# Designing a nanobody against a YCII-related domain protein

The target was a YCII-related domain-containing protein from Propionibacteriales.

Target sequence: MQFLISVMGDETGTATPEELAATAEFNQRLEAAGQFVFVDGLAAPSTATVVDARGEAPVITDGPFLETKEYLAGFWIIEAPDRETALRLAAEGSKACNGVVEVRPFQTL

Starting nanobody, numbered sequentially along the chain: DVQLQESGGGLVQAGGSLRLSCAASGSISYFLQVGWWRQAPGKEREFVARILQNGTIDLADSVKGRFTISIDSAENTLALQMNRLKPEDTAVYYCFAKFFSMYWGQGTQVTVSS

Computed backbone of the complex, before any changes:
């Protein structure tokens, strides 16, 4: 099963060298256990653009869909056998990056 | 608090070489991406080169065959070796590092005279 682990951040957050090292070590453990799928960080919400083309002409609006103090700053996609394992891995990731994370399973067939 | 600092810029004649370095307060190899952008006077910033965490190297078409990007793990520095420099390479060169945030250096000036 795949899970999205979303990292919540804000514009003022910066990683410390210790957080960078701990997160790199966590990523290495995920890879070694076959649990790593993908990891990346996102640009600030100010770089976002909302596009709605459901009507006759596209509507394009600068900025994020919702303006929030905390937002999706980065994420993992992981492979885990069940929700309990995914929560355990998310706790490791949260501690490593010193961030609040949200765990959501991908839809299954 | 990750910080980046470039060095090695300067004035060089066309056809010459320069080596830029970027030092980081965290381990360079732990970022998801590291690389170089540049900005010439009156122009938009443009991508030069990057190394992904998996070792993949991307170079801008304008610098392929002339520039080499590398990480020196022992010195904890990102390097850009620039050979066969042209006046068009004149710019401020910025080091960047990507994690869940983007980190930028202050920039180092490279001037290539004809």
């Amino acid at each position: 099963m795949q899970f999205l682990i979303s990292v919540m951040g804000d514009e003022t957050g910066t990683a410390t060298p210790e957080e960078l090292a701990a997160t790199a070590e966590f990523n290495q453990r995920l890879e070694a256990a076959g649990q790593f799928v993908f990891v990346d960080g996102l640009a600030a919400p100010s770089t976002a653009t909302v596009v709605d083309a459901r009507g006759e002409a596209p509507v394009i609006t600068d900025g994020p869909f919702l303006e929030t103090k905390e937002y999706l700053a980065g994420f993992w996609i992981i492979e885990a056998p069940d929700r309990e394992t995914a929560l355990r891995l998310a706790a490791e990731g949260s501690k490593a990056c010193n961030g609040v994370v949200e765990v959501r399973p991908f839809q299954t067939l | 608090d990750v910080q980046l600092q470039e060095s090695g810029g300067g004035l060089v004649q066309a056809g010459g070489s320069l080596r830029l370095s970027c030092a980081a307060s965290g381990s360079i190899s732990y970022f998801l991406q590291v690389g170089w952008w540049r900005q010439a006077p009156g122009k938009e910033r443009e991508f030069v080169a990057r190394i992904l965490q998996n070792g993949t190297i991307d170079l801008a078409d304008s610098v392929k065959g002339r520039f080499t990007i590398s990480i020196d793990s022992a010195e904890n520095t990102l390097a850009l070796q620039m050979n066969r420099l042209k006046p068009e390479d004149t710019a401020v060169y910025y080091c960047f590092a990507k994690f869940f945030s983007m980190y930028w250096g202050q920039g180092t000036q490279v001037t290539v005279s004809s």

All structures and binding outcomes described here came from computation, not measurement.

## Trial 1: Phe100Glu

Predicted affinity for the target after Phe100Glu was greatly reduced. In the starting design, this CDR3 phenylalanine packed against target Val7, Val39, Asp40, Gly74 and Trp76 on the strands, and against Cys97 in a helix. The variant had no reliable bound pose. Glutamate probably failed because it brought a negative charge to a mostly nonpolar site, beside an aspartate, while covering less surface than the ring.

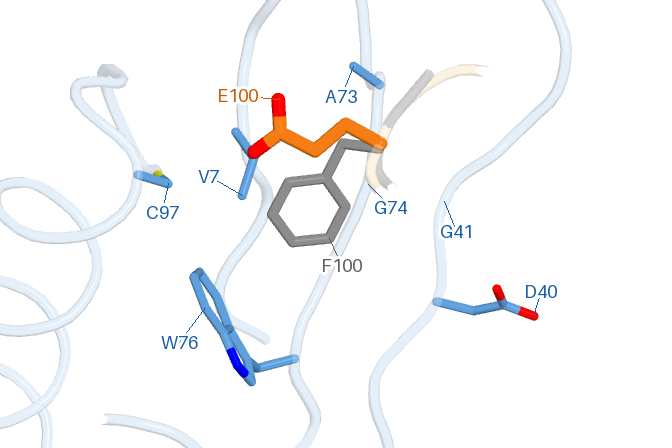
Phe100Glu placed on the earlier pose near target Val7, Asp40 and Trp76, with the old side chain gray, the new one orange and target residues blue. Here and below, any dashes link polar atoms that lie close in one sampled model; the description keeps to bonds found in a majority of the models.

## Trial 2: Phe99Ser and Tyr103Met

For Phe99Ser with Tyr103Met, computed binding was much weaker than for the parent sequence, the best design so far. Both positions lay in CDR3. Phe99 had rested on target Ala15, Leu20 and Thr23, where a loop led into a helix. Tyr103 had touched target Thr14 and hydrogen-bonded to the Ala15 backbone. The pair removed two rings and left no dependable pose, so neither change could be blamed individually.

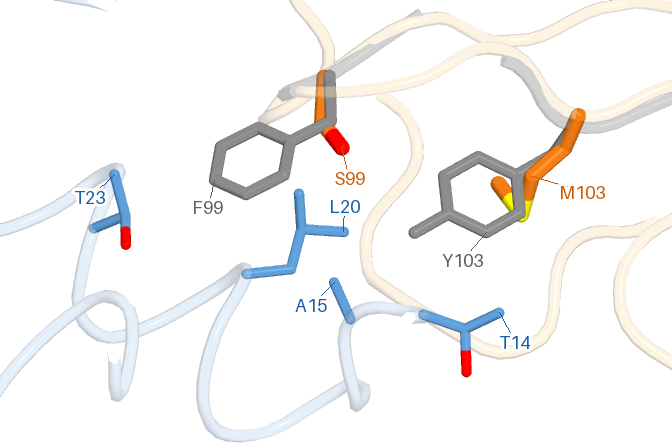
Phe99Ser and Tyr103Met placed on the earlier pose, with target Thr14, Ala15, Leu20 and Thr23.

## Trial 3: Phe100Ser

With Phe100Ser, modelled binding deteriorated sharply relative to the parent sequence. The complex could not be placed with confidence. Serine carries no charge, so repulsion from target Asp40 could not be the whole explanation at this position. More likely, the site around target Val7, Val39 and Trp76 needed a large nonpolar side chain.

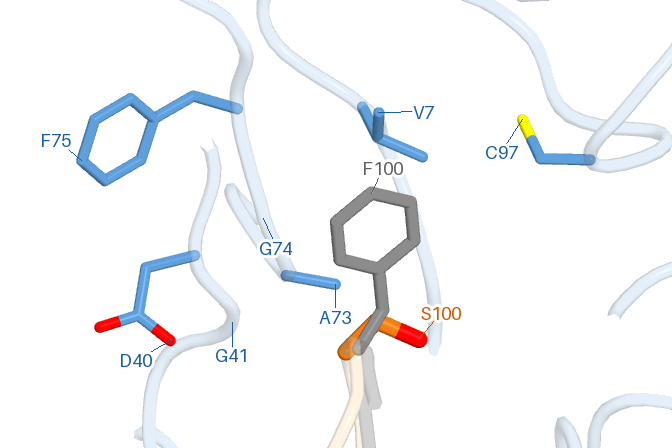
Phe100Ser placed on the earlier pose, with target Val7, Asp40, Gly74 and Cys97.

## Trial 4: Leu32Thr

When Leu32Thr was made, binding was expected to be far poorer. This CDR1 leucine had packed against target Asp40, and no convincing pose remained after its replacement. Threonine is shorter, more polar and branched close to the backbone, so it may have failed to reach the strand or disturbed the binder's loop.

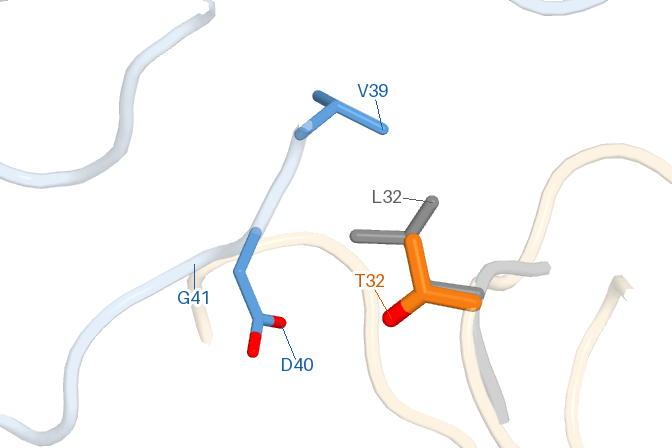
Leu32Thr placed on the earlier pose, with target Val39, Asp40 and Gly41.

## Trial 5: Leu32Phe and Leu52Gly

The predicted effect of Leu32Phe with Leu52Gly was favorable for binding. Whereas Leu32 had touched only target Asp40, Phe32 also reached Val39 and Thr23, spanning strand and helix. Position 52, in CDR2, made no consistent target contact before or after. Its neighbor Gln53 gained a hydrogen bond to the backbone of target Val39, while binder Tyr103 lost its packing on Thr14.

The ring's wider reach was a plausible benefit, but glycine might also have let CDR2 settle differently, so the credit belonged to the pair. Both changes were carried forward in the new parent sequence.

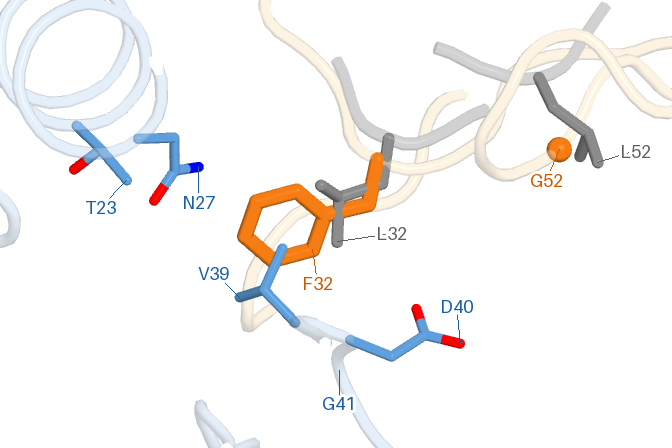
Leu32Phe and Leu52Gly, with target Thr23, Val39 and Asp40.

## Trial 6: Gly26Asp and Phe99Tyr

Predicted affinity after Gly26Asp with Phe99Tyr was essentially unchanged. In CDR1, Gly26 had only grazed target Pro17, whereas Asp26 packed against Leu20. Tyr99 kept the phenylalanine's contacts and added a hydrogen bond to target Thr23. However, framework Val2 lost its backbone hydrogen bond with target Ala15 and its packing on Leu20, and the bond from Gln53 to target Val39 disappeared. Gains and losses may have cancelled, and neither change was kept.

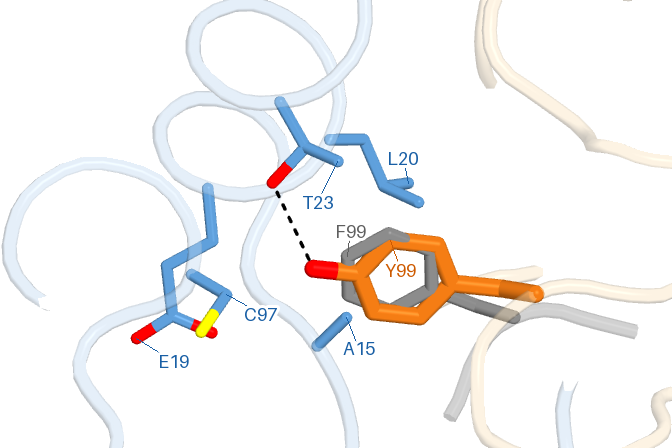
Phe99Tyr, with target Ala15, Leu20 and Thr23.

## Trial 7: Gln53Asn and Lys98Tyr

For Gln53Asn with Lys98Tyr, computed binding was severely weakened relative to the parent sequence. Gln53 had packed against target Val39 and bonded to its backbone, while Lys98 in CDR3 had formed a salt bridge with target Asp40. No trustworthy pose survived. Asparagine shortened the reach of the amide, and tyrosine removed the positive charge paired with the aspartate. Either could have contributed.

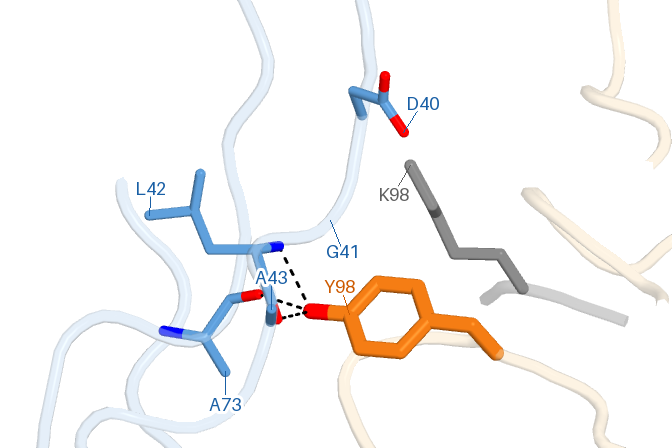
Lys98Tyr, with target Asp40, Gly41 and Leu42.

## Trial 8: Phe32Tyr

With Phe32Tyr, modelled binding deteriorated relative to the parent sequence. The tyrosine still packed against target Val39 and Asp40 but lost the contact with Thr23. Since the only addition was a hydroxyl, its bulk or its need for a polar partner probably kept the ring from fitting between helix and strand. Phe32 was retained.

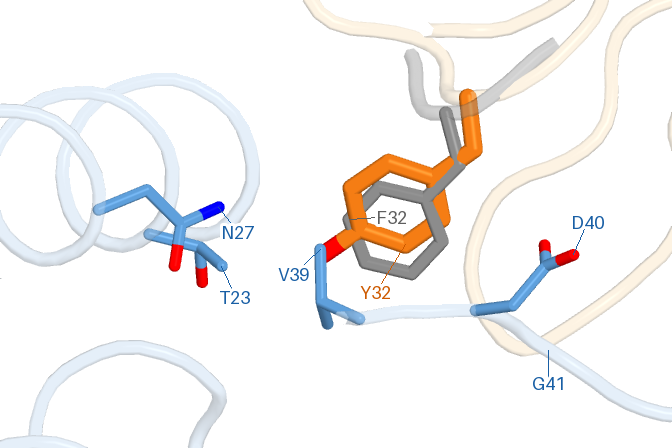
Phe32Tyr, with target Thr23, Val39 and Asp40.

## Trial 9: Phe100Gly

When Phe100Gly was made, binding was expected to be much poorer. The prediction settled on no credible complex. Glycine left no side chain to cover target Val7, Val39 and Trp76, and it may also have loosened CDR3. Together with glutamate and serine, it suggested that the phenylalanine served as an anchor.

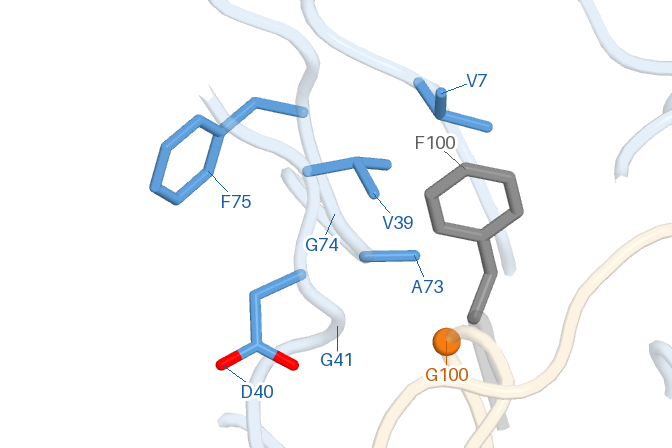
Phe100Gly placed on the earlier pose, with target Val7, Val39, Asp40 and Gly74.

## Trial 10: Tyr30Asp

The predicted effect of Tyr30Asp was favorable for binding. This CDR1 tyrosine had lain against Leu20, Ala21 and Ala24 on the target helix. Aspartate kept Leu20 and Ala24, lost Ala21 and gained no hydrogen bond or salt bridge to the target, so the contacts did not explain the improvement. An acidic group may have suited the solvent or the binder's loop better than a bulky ring. Asp30 joined the parent sequence.

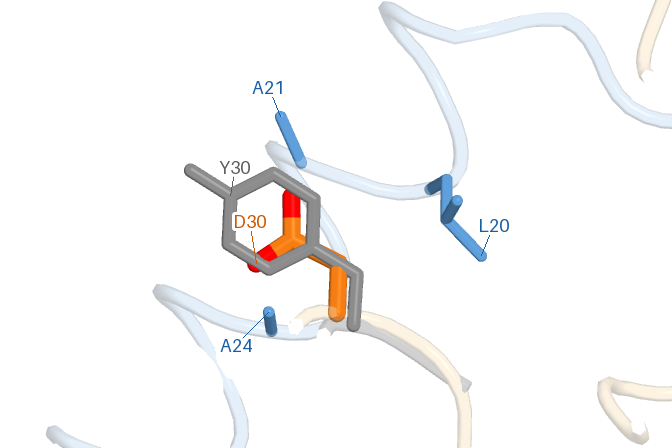
Tyr30Asp, with target Leu20, Ala21 and Ala24.

## Trial 11: Asp30Glu

Predicted affinity after Asp30Glu stayed about the same. The longer side chain preserved the negative charge and regained target Ala21 alongside Leu20 and Ala24. Touching more of the helix from this position thus brought no evident benefit, and the two acidic residues appeared interchangeable. The parent sequence kept Asp30.

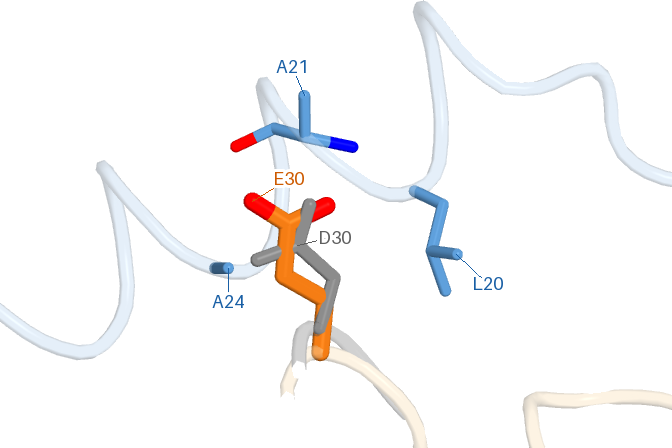
Asp30Glu, with target Leu20, Ala21 and Ala24.

## Trial 12: Phe99Val

For Phe99Val, computed binding was greatly weakened relative to the parent sequence. Valine held on to target Leu20 but no longer reached Ala15 or Thr23. A new hydrogen bond between its backbone and that of target Gly41 did not compensate. Nonpolar character alone was apparently insufficient, and the position seemed to need a ring's breadth to span loop and helix.

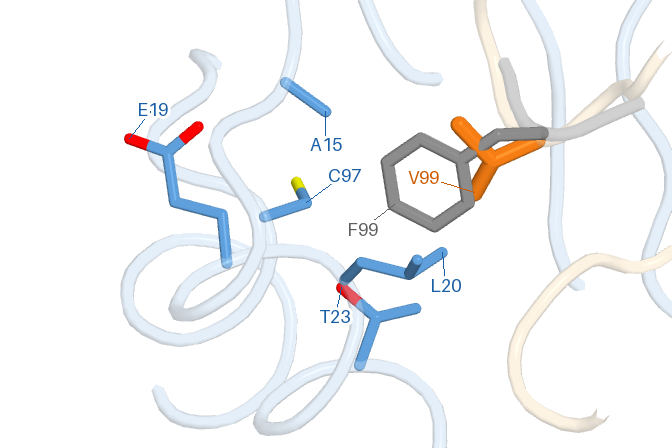
Phe99Val, with target Ala15, Leu20 and Thr23.

## Trial 13: Phe99Leu and Tyr103Trp

With Phe99Leu and Tyr103Trp, modelled binding deteriorated relative to the parent sequence. Like valine, Leu99 touched only target Leu20. Trp103 packed against target Thr14 and Ala15 but lacked the tyrosine's hydrogen bond to the Ala15 backbone. Binder Lys98 gained packing and a backbone-directed hydrogen bond with target Gly41. The setback was milder than with valine, though either leucine's greater size or the tryptophan might have accounted for that.

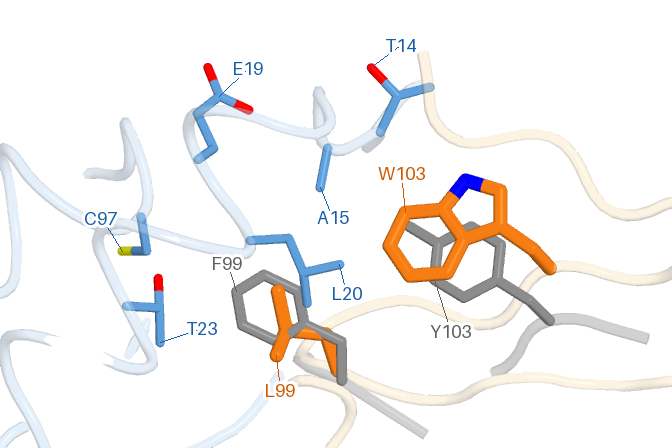
Phe99Leu and Tyr103Trp, with target Thr14, Ala15, Leu20 and Thr23.

## Trial 14: Phe31Ile

When Phe31Ile was made, binding was expected to be far poorer. Both side chains at this CDR1 position packed against target Leu20. The variant even added a backbone hydrogen bond between binder Phe99 and target Gly41, and a contact between binder Phe100 and target Ala73. The contacts therefore offered no clear explanation. The ring may have covered Leu20 more fully or supported the shape of the binding loops.

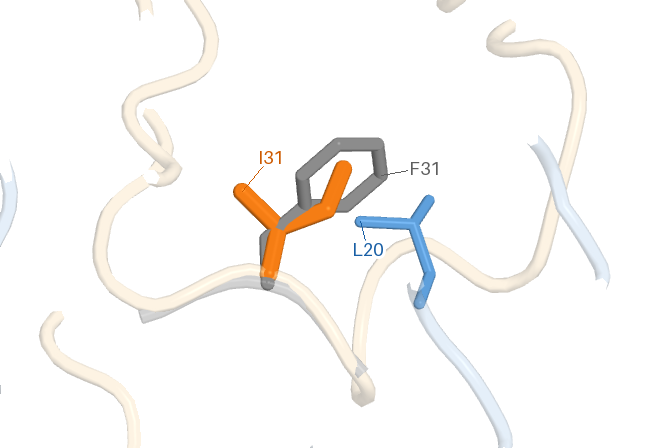
Phe31Ile, with target Leu20.

## Trial 15: Phe31Val and Phe100Leu

The predicted effect of Phe31Val with Phe100Leu was strongly unfavorable for binding. The pair removed one ring from target Leu20 and another from the site around Val7 and Trp76, leaving no reliable pose. Both replacements were nonpolar, which hinted that size and shape mattered. However, a similar change at position 31 had been costly alone, so leucine at 100 could not be judged separately.

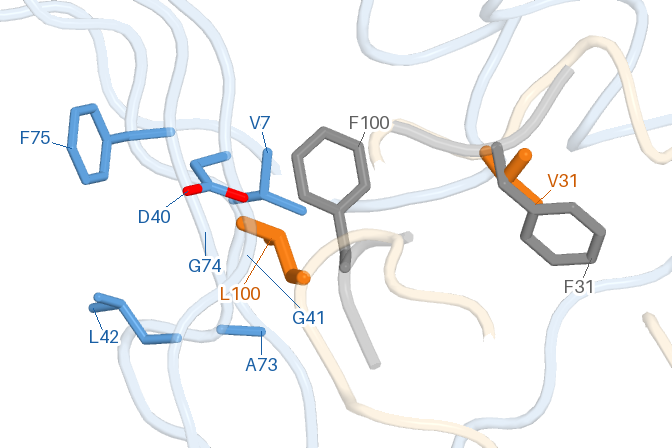
Phe100Leu and Phe31Val placed on the earlier pose, with target Val7, Asp40 and Gly74.

## Trial 16: Gln53Leu

Predicted affinity after Gln53Leu was roughly unchanged. Leucine gave up the hydrogen bond to the backbone of target Val39 and only brushed Phe36 and Val39. That bond therefore appeared dispensable. This made the loss of Lys98 the likelier cause of the result in trial 7, although asparagine at 53 had not been tested alone. Gln53 stayed in the parent sequence.

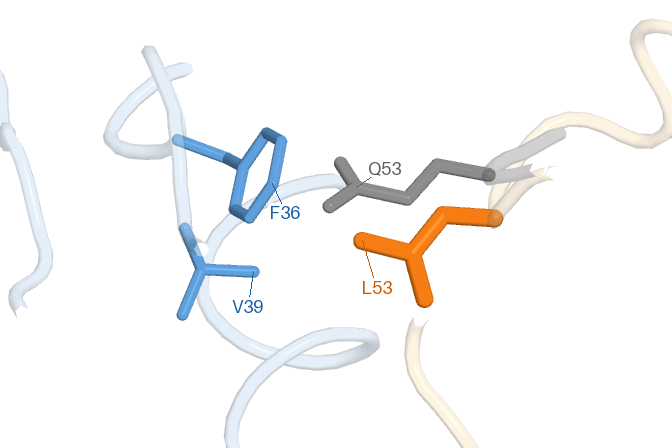
Gln53Leu, with target Phe36 and Val39.

## Trial 17: Gly26Ser and Phe32Leu

For Gly26Ser with Phe32Leu, computed binding was much weaker than for the parent sequence. Position 26 grazed target Pro17 and Leu20 both before and after. Leu32 packed against target Val39 and Asp40 but, like tyrosine, missed Thr23. Binder Val2 lost its backbone bond with target Ala15, while Lys98 gained packing on target Gly41 and Ser101 bonded to the backbone of target Gly13. The result fitted a preference for phenylalanine at 32, though the serine might have shared responsibility.

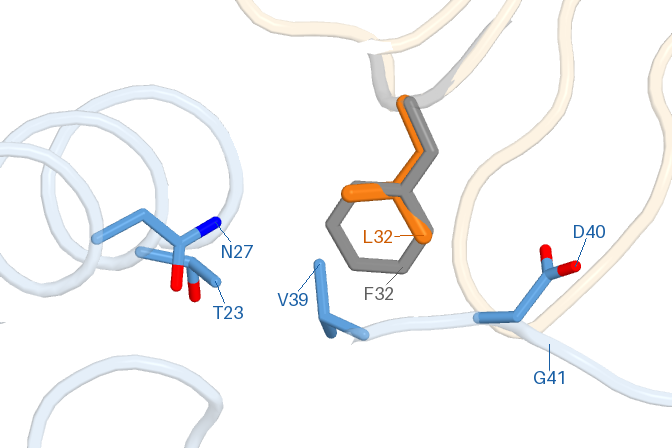
Phe32Leu, with target Thr23, Val39 and Asp40.

## Trial 18: Phe100Leu and Tyr103Gly

With Phe100Leu and Tyr103Gly, modelled binding deteriorated sharply relative to the parent sequence. Leucine replaced the ring on the target strands, and glycine removed the side chain that had bonded to the backbone of target Ala15. No dependable pose emerged. Leucine at 100 had again been paired with another change, so its own cost remained uncertain.

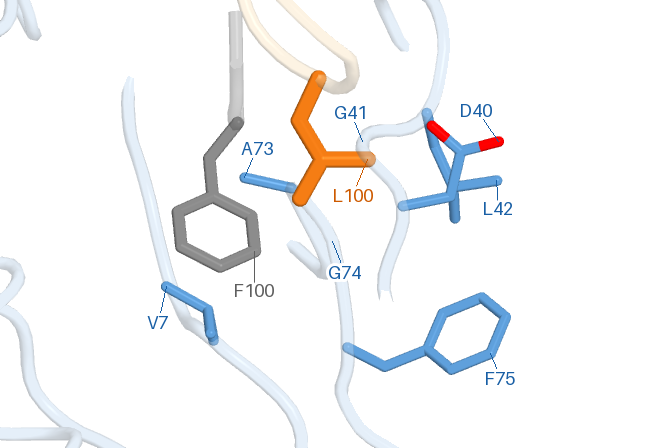
Phe100Leu placed on the earlier pose, with target Val7, Asp40 and Gly74.

## The resulting design

The best design came from trial 10 and carried Tyr30Asp, Leu32Phe and Leu52Gly. It was predicted to bind far better than the starting nanobody, with a confidently modelled interface.

Final sequence: DVQLQESGGGLVQAGGSLRLSCAASGSISDFFQVGWWRQAPGKEREFVARIGQNGTIDLADSVKGRFTISIDSAENTLALQMNRLKPEDTAVYYCFAKFFSMYWGQGTQVTVSS

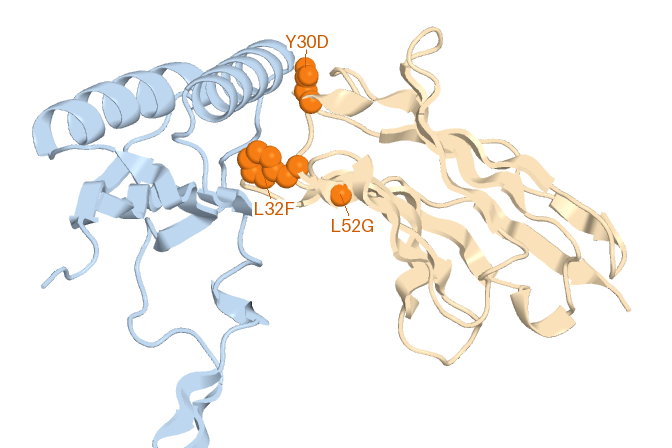
The whole final complex, with the target pale blue, the binder pale orange and side chains differing from the start as orange spheres.

## What the target wanted from a binder

The predictions favored a cluster of aromatic side chains. Binder Phe100 covered the mostly nonpolar site around target Val7, Val39, Trp76 and Cys97, and no replacement tried preserved a reliable pose. Phe99 spanned target Ala15, Leu20 and Thr23, with tyrosine tolerated in one paired change. Phe31 lay on target Leu20, and Phe32 linked target Thr23 to Val39 and Asp40.

Around this cluster, the predictions favored an acidic residue over tyrosine at binder position 30. They also supported keeping Lys98 opposite target Asp40, Tyr103 bonded to the Ala15 backbone, and Gly52 alongside Phe32, although none of these was tested alone. Position 53 accepted either glutamine or leucine.

The changes to avoid, by these predictions, were small or charged residues at 100, aliphatic replacements at 31 and 99, and threonine or tyrosine at 32. Extra contacts or hydrogen bonds elsewhere did not make up for a lost phenylalanine ring.